# Nanobody design against a DUF309 domain-containing protein

The target is a DUF309 domain-containing protein from a Planctomycetota bacterium.

Target sequence: MTEAPFRAAVELFNQARYLAAHELFDELWEAVEGGDSDFYKGLVQASIALHHFEEGNLEGAAMLYRGHRRSLAGFLPRHGGVDVARFLEDMQTFLGPVIRREPAPSFEDAPRPKIELR

Starting nanobody (both chains are numbered sequentially): QVQLVESGGGLVRTGGSLRLSCAASGSSYGYRAYKWYRQAPGLQREWIATIRTDGSVSYASSVEGRFTGSRENEETVYLYLNNLEPEDTAVYYCEVTVGEYYSSYWGQGTQVTVSS

All structures and effects on binding described here came from a prediction model, not from laboratory measurement.

## CDR3 and the target helices

Step 1 made three substitutions in the starting nanobody: Arg52Lys in CDR2, and Tyr101Asn and Tyr102Ile in CDR3. Arg52 had touched the target's Glu30 and hydrogen bonded to its backbone, while Tyr101 lay against target Gly60, Met63 and Leu64. Tyr102 had contacted target Asp26, Trp29, Lys41, Val44 and Gln45. The variant was predicted to bind far worse, and the starting design remained the current lead. No reliable binding pose emerged. Losing two broad aromatic surfaces was a plausible cause, although the three effects could not be separated.

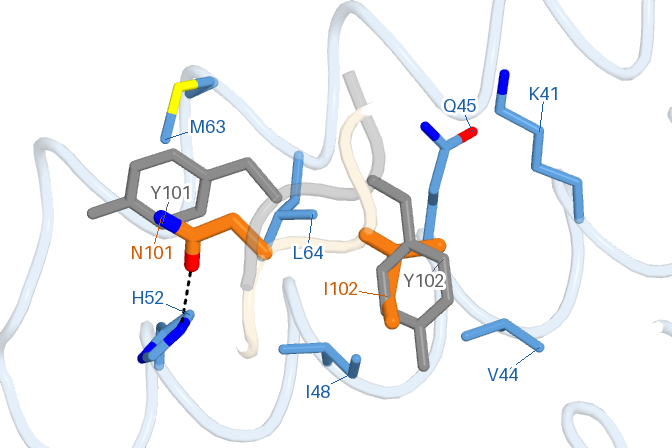
Tyr102Ile and Tyr101Asn near target Lys41, Val44, Gln45, Met63 and Leu64, with old side chains in gray, new ones in orange and target residues in blue. The close-ups each come from a single predicted structure, whose polar contacts are dashed; the text counts only contacts that most of the models share.

Step 2 tested Tyr101Gly alone. Besides covering target Gly60, Met63 and Leu64 with its ring, the tyrosine had hydrogen bonded through its backbone to target Gln45. Computed binding went down. Glycine kept the backbone bond but lost the side-chain packing, and binder Ser58 also lost contact with target Glu33. The ring probably contributed by burying that nonpolar patch.

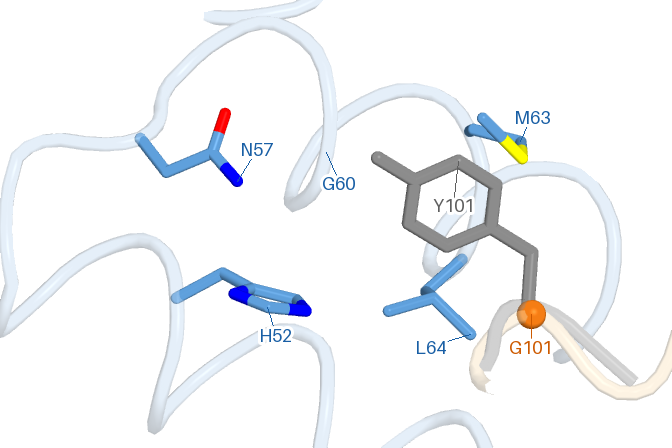
Tyr101Gly beside target Gly60, Met63 and Leu64.

Step 3 paired Glu100Ser with Tyr102Thr. Glu100 had only grazed target Ile48, His52 and Leu64, whereas Tyr102 sat among target Trp29, Lys41, Val44 and Gln45 and hydrogen bonded to Asp26. Predicted affinity fell steeply, and the model could not place the binder with confidence. Threonine is too short to fill a tyrosine's space, which made it the likelier cause, though it was not tested alone.

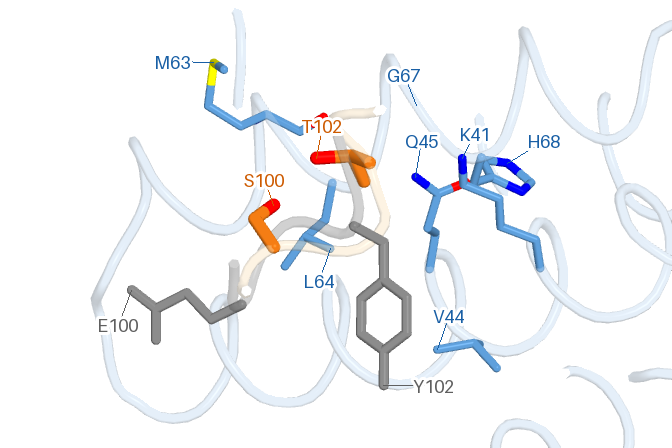
Tyr102Thr and Glu100Ser, overlaid on the earlier pose, near target Lys41, Val44, Gln45, Met63 and Leu64.

In step 4, Ser104Arg replaced a small CDR3 residue that had hydrogen bonded to target Lys41. The substitution was predicted to be strongly deleterious, leaving no dependable pose. A long, positive side chain near target Lys41 and Arg70 may have brought both crowding and charge repulsion.

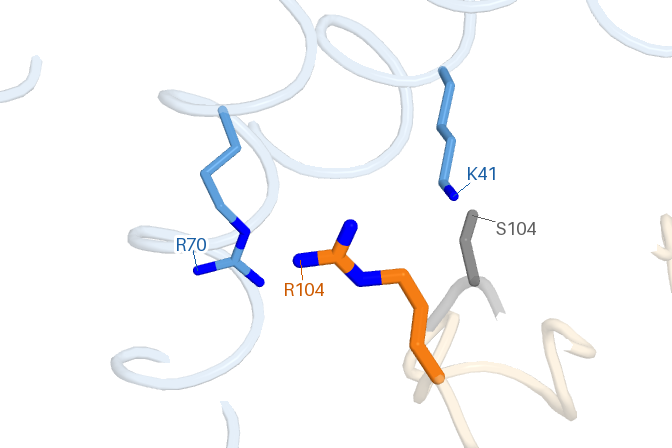
Ser104Arg with target Lys41 and Arg70.

Step 5, Glu100Lys, reversed the charge of the residue that brushed target Ile48, His52 and Leu64. This variant was predicted to bind more weakly. Lysine retained only a faint contact with Leu64. Such light contacts did not explain the loss well, although this part of CDR3 may have been better suited to a negative charge.

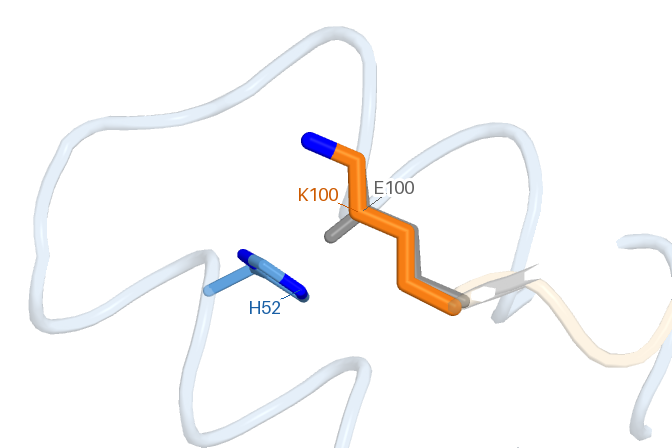
Glu100Lys near target His52.

Step 6 tried Tyr101Asn by itself, again replacing the ring that covered target Gly60, Met63 and Leu64. Computed binding dropped sharply, with no convincing pose. This substitution alone was therefore enough to cause a loss of the kind seen in step 1. A small polar amide probably made a poor cover for the nonpolar patch, but the contacts did not reveal why it fared worse than glycine.

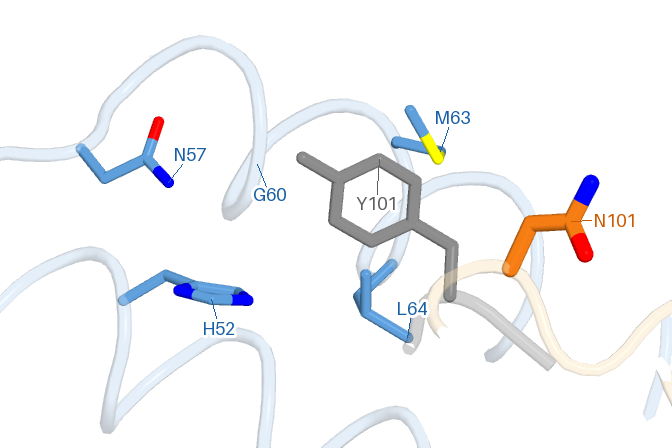
Tyr101Asn beside target Gly60, Met63 and Leu64.

## The side of CDR3 near target Arg70

Step 7 introduced Ser103Glu at a CDR3 position that had made no consistent contact with the target. Predicted affinity rose, and the variant became the current lead. Glu103 formed a salt bridge with target Arg70. Elsewhere, binder Lys35 settled against target Ser37, while binder Ser58 lost its contact with target Glu33. The likely source of the gain was glutamate's combination of reach and negative charge, which added an interaction without giving up either tyrosine.

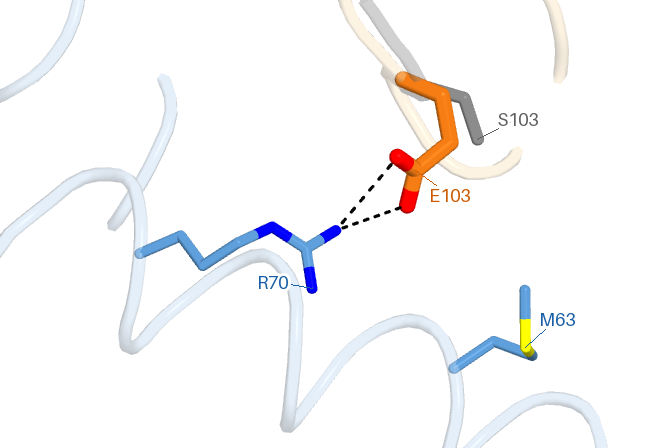
Ser103Glu with target Met63 and Arg70.

Step 8 added Tyr101Glu and Ser104Arg to that design, replacing the ring on target Gly60, Met63 and Leu64 and the hydroxyl bonded to target Lys41. The pair was predicted to bind far worse than the current lead. No trustworthy pose was found. Arg104 had already been damaging on its own, and a carboxylate against the nonpolar patch probably added to the problem.

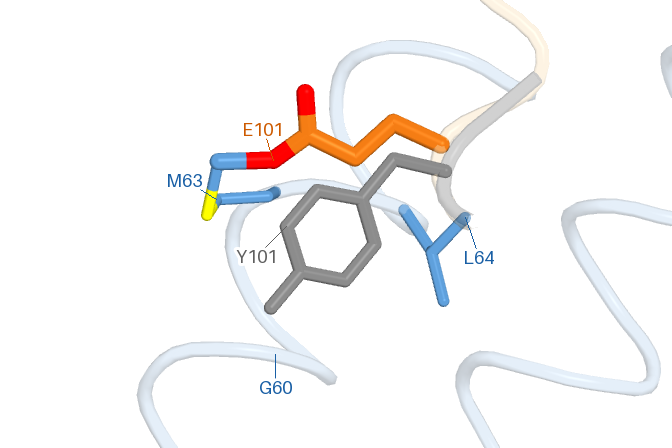
Tyr101Glu beside target Gly60, Met63 and Leu64.

Step 9 combined Tyr101Arg with Glu103Tyr. The old residues had supplied the packing around target Met63 and Leu64 and the salt bridge to target Arg70, respectively. Computed binding went down by a wide margin, and the pose became uncertain. Tyrosine could not replace the ion pair, and arginine brought charge to a nonpolar surface, so either or both could have been responsible.

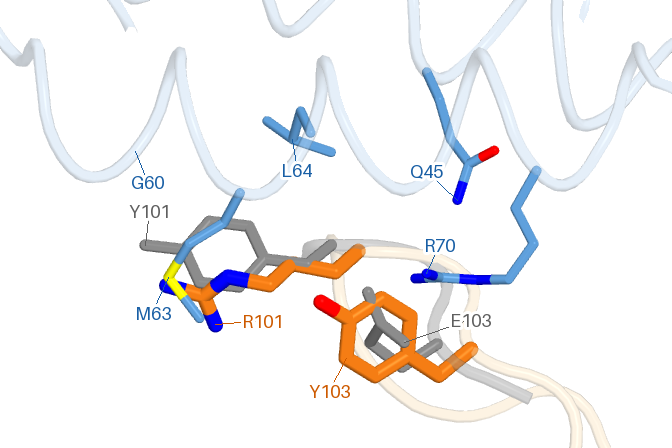
Tyr101Arg and Glu103Tyr near target Gln45, Gly60, Met63, Leu64 and Arg70.

## CDR1 and CDR2 alongside CDR3

Step 10 made Val57Thr in CDR2, where the valine had no lasting contact with the target. The substitution was predicted to be about neutral, and the current lead was retained. Threonine also stayed clear of the target, although binder Lys35 no longer rested against target Ser37. An exchange between similarly shaped residues away from the interface would be expected to matter little.

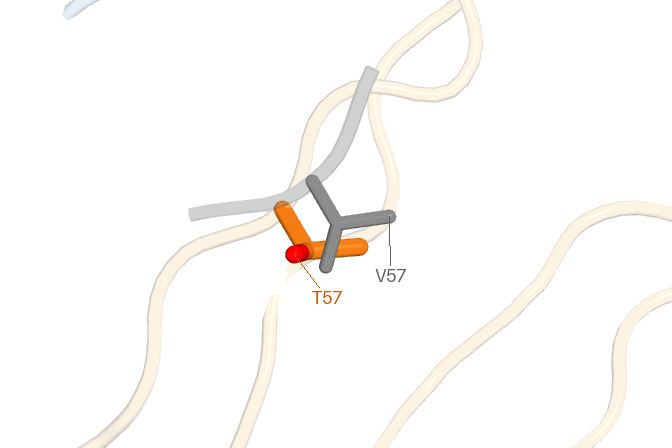
Val57Thr, with no target residue close enough to be drawn.

Step 11 brought together Arg52Glu, Tyr59His and Tyr101Asn. In CDR2, Arg52 had bonded to the backbone of target Glu30, and Tyr59 had lightly touched target Glu33. Tyr101 had covered the patch around target Met63. The variant was predicted to bind much more weakly and had no well-defined pose. Glu52 may have been repelled by Glu30, but Asn101 had caused a large loss by itself, so little could be concluded about CDR2.

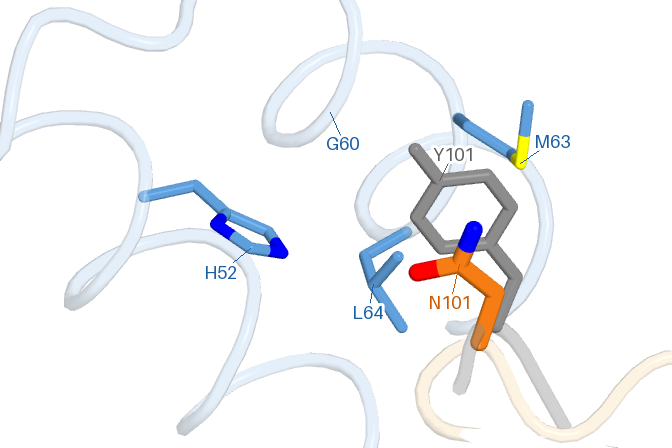
Tyr101Asn near target His52, Gly60, Met63 and Leu64.

In step 12, the substitutions were Arg32Trp in CDR1, Arg52Ser in CDR2 and Thr97Leu in CDR3. Arg32 and Thr97 had both leaned on target Trp29, with Arg52 engaging the neighbouring Glu30. Predicted affinity fell a long way, and the model found no credible placement. Bulkier side chains may have crowded Trp29, and two positive charges were removed from an acidic part of the target. Neither explanation was tested separately.

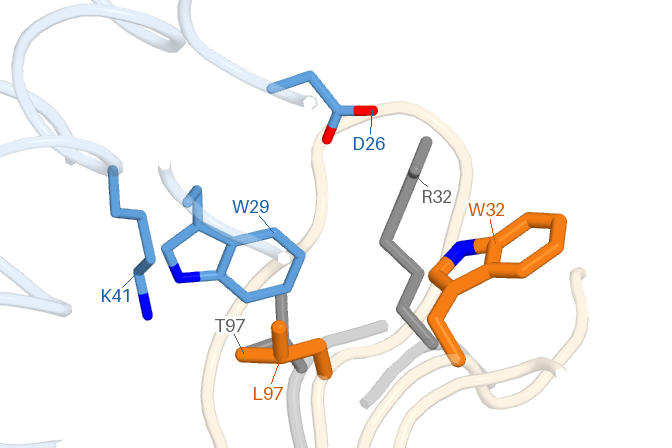
Thr97Leu and Arg32Trp, overlaid on the earlier pose, near target Asp26, Trp29 and Lys41.

Step 13 comprised Lys35Ser, Tyr101Phe and Tyr102Ile. Lys35 in CDR1 had hydrogen bonded to target Ser37, and Tyr101 had lain on target Gly60, Met63 and Leu64. Tyr102 had bonded to target Asp26 and touched Trp29, Lys41, Val44, Gln45 and, in the current lead, Ile48. The combination was predicted to be highly deleterious and gave no reliable pose. Phenylalanine preserved the ring at 101, so suspicion fell more on the lost ring at 102 or the shortened residue 35.

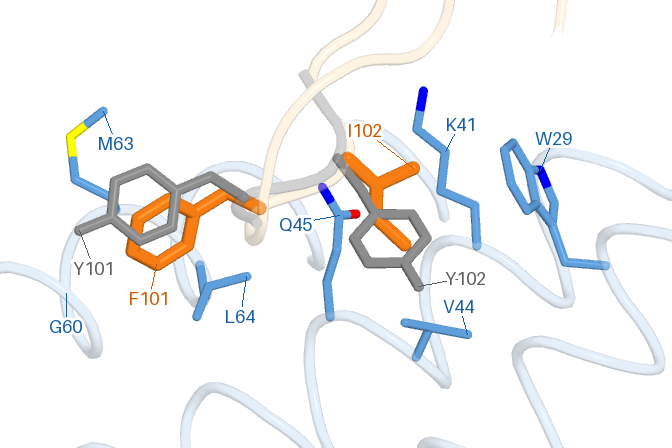
Tyr102Ile and Tyr101Phe, overlaid on the earlier pose, near target Trp29, Lys41, Val44, Gln45, Met63 and Leu64.

Step 14 used Tyr101Trp and Tyr102Gly, enlarging the ring on target Met63 and Leu64 and removing the one beside target Trp29 and Lys41. Computed binding went down heavily, without a dependable pose. Glycine probably left the site of Tyr102 empty and made the loop more flexible. Whether tryptophan could have worked at 101 remained unknown.

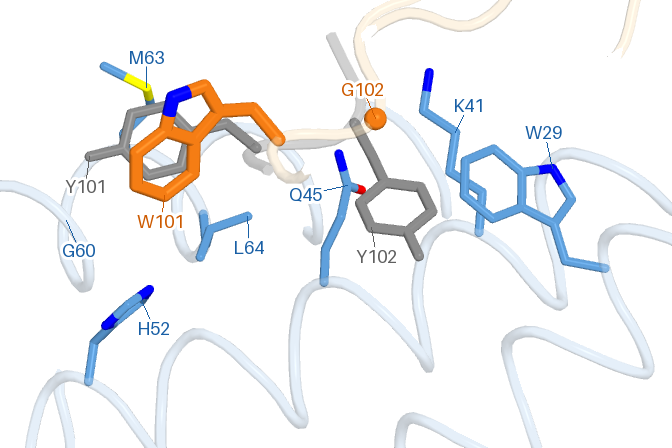
Tyr101Trp and Tyr102Gly near target Trp29, Lys41, Gln45, Met63 and Leu64.

Step 15 changed all three loops, with Ala33Ile in CDR1, Val57Thr in CDR2 and Gly99Arg in CDR3. Ala33 had touched target Trp29, while the other two had no regular target contact. The variant was predicted to bind more tightly, and all three substitutions passed into the current lead.

Ile33 reached both Trp29 and Glu30 of the target, whereas Thr57 and Arg99 made no persistent contact. Binder Arg32 gained salt bridges to target Asp26 and Glu30, and binder Arg52 gained a hydrogen bond to the backbone of target Val32. In exchange, binder Lys35 and Trp47 lost their packing on target Ser37 and Glu33, respectively, and binder Glu95 lost a salt bridge to target Lys41. A closer CDR1 fit was a plausible explanation, since Val57Thr had been neutral alone, but an indirect effect of Arg99 could not be excluded.

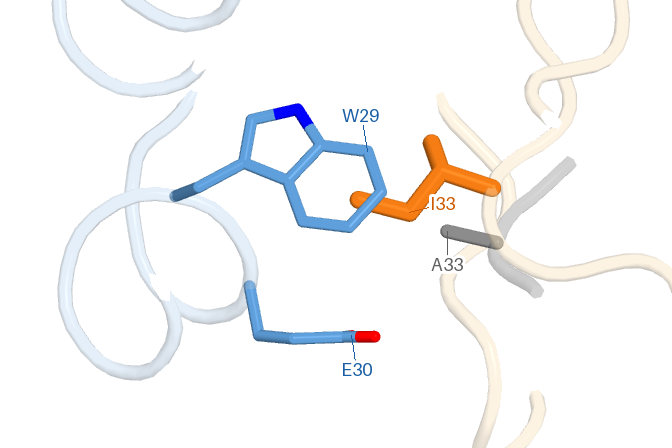
Ala33Ile against target Trp29 and Glu30.

## CDR3 around target Leu64 and Lys41

Step 16, Tyr101Leu, put an aliphatic side chain in place of the ring on target Gly60, Met63 and Leu64. It was predicted to bind far worse than the current lead. Leucine kept the backbone bond to target Gln45 and still touched Met63 and Leu64, but it missed Gly60 and the pose shifted. Binder Arg32 lost its contacts with target Asp26, Trp29 and Glu30, while binder Lys35 and Arg52 made new interactions with Trp29 and Glu30, respectively. Hydrophobicity alone seemed insufficient at 101, where the ring's flat shape and reach may have helped orient the whole binder.

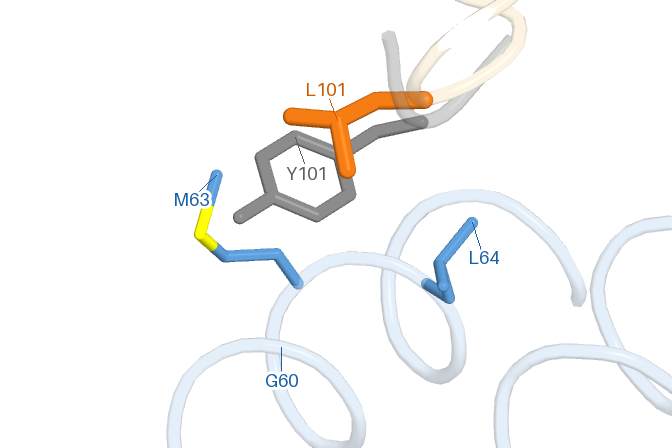
Tyr101Leu beside target Gly60, Met63 and Leu64.

Step 17 combined Tyr101Asp, Glu103Ala and Ser104Arg. These positions had provided the cover for target Met63 and Leu64, the salt bridge to target Arg70 and a hydrogen bond to target Lys41. Predicted affinity fell sharply, and no convincing pose remained. Earlier steps gave reason to suspect each substitution, so none could be singled out.

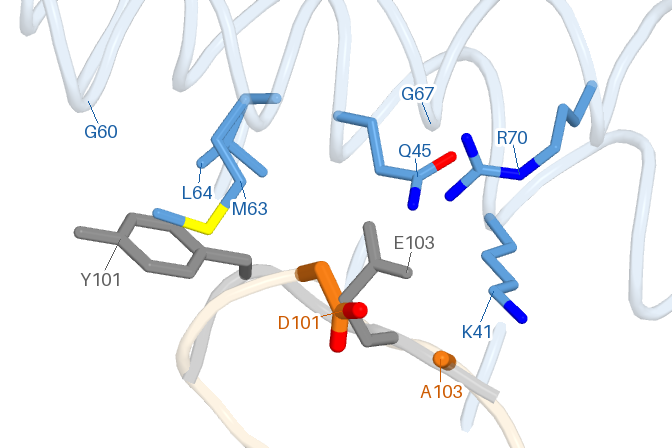
Tyr101Asp and Glu103Ala near target Gln45, Gly60, Met63, Leu64 and Arg70.

Step 18 paired Ser28Thr with Ser104Ala. Ser28 in CDR1 had no stable target contact, and Ser104 had hydrogen bonded to target Lys41. Computed binding went up, and the current lead took on both substitutions. Thr28 remained off the interface, Ala104 only grazed Lys41, and binder Thr97 gained a hydrogen bond to that lysine. The serine's bond was thus dispensable, perhaps because a small residue at 104 let Lys41 find another partner. The gain could not be assigned to either substitution alone.

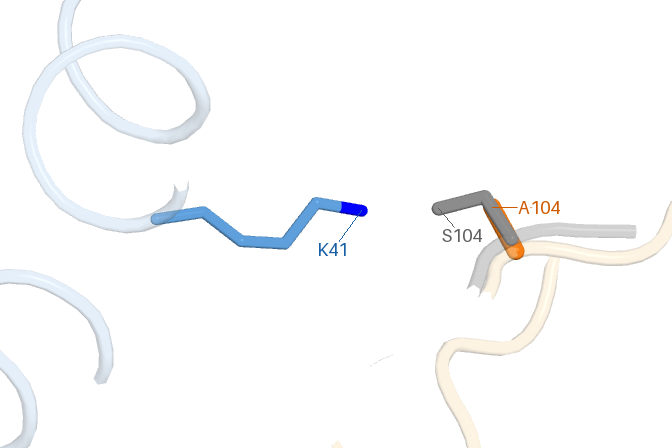
Ser104Ala next to target Lys41.

In step 19, Tyr102Trp enlarged the ring that bonded to target Asp26 and lay among Trp29, Lys41, Val44 and Gln45. The variant was predicted to bind much more weakly and was not kept. Tryptophan preserved the side-chain contacts and the bond to Asp26 and also reached target His22, while binder Arg32 gained packing on target Glu30. However, the backbone hydrogen bond from position 102 to Gln45 disappeared. The larger ring may have displaced the loop, though the contacts only partly explained so large a loss.

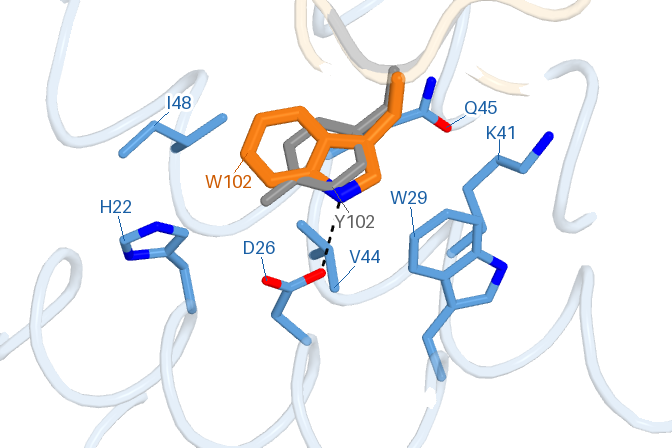
Tyr102Trp among target His22, Asp26, Trp29, Lys41, Val44, Gln45 and Ile48.

## What the target wants from a binder

The best design overall came from step 18 and carried Ser28Thr, Ala33Ile, Val57Thr, Gly99Arg, Ser103Glu and Ser104Ala. It was predicted to bind far better than the starting nanobody, with moderate confidence in the modelled interface.

Final sequence: QVQLVESGGGLVRTGGSLRLSCAASGSTYGYRIYKWYRQAPGLQREWIATIRTDGSTSYASSVEGRFTGSRENEETVYLYLNNLEPEDTAVYYCEVTVREYYEAYWGQGTQVTVSS

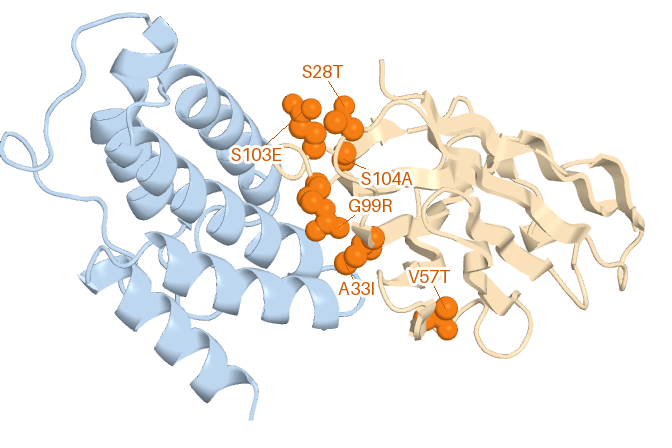
The final complex, with the target in pale blue, the binder in pale orange and side chains that differ from the start as orange spheres.

The predictions favored two CDR3 tyrosines as the core of the interface. Binder Tyr101 covered target Gly60, Met63 and Leu64, binder Tyr102 fitted beside target Trp29, Lys41 and Val44 while bonding to Asp26, and both backbones bonded to target Gln45. Nearby, the model preferred glutamate to lysine at binder position 100, an acid at 103 and a small residue at 104. Glu103 paired with target Arg70 when introduced, although that bridge was not among the final model's main contacts.

Around target Trp29, the favored design offered nonpolar packing from Ile33 and Thr97, with Thr97 also bonding to target Lys41. It met the target's acidic surface with positive and polar side chains: Arg32 paired with Asp26 and Glu30, Arg52 and Thr53 bonded to Glu30, and Lys35 engaged Ser37 and Asp38. None of these binder positions was varied alone, so their individual requirements were less certain.

The predictions argued against glycine, asparagine or leucine at 101, tryptophan at 102, lysine at 100 and arginine at 104. Every combination that put a charged residue at 101 or a smaller one at 102 was also predicted to bind far worse. Overall, they favored keeping both tyrosines and improving the fit and charge pairing around them.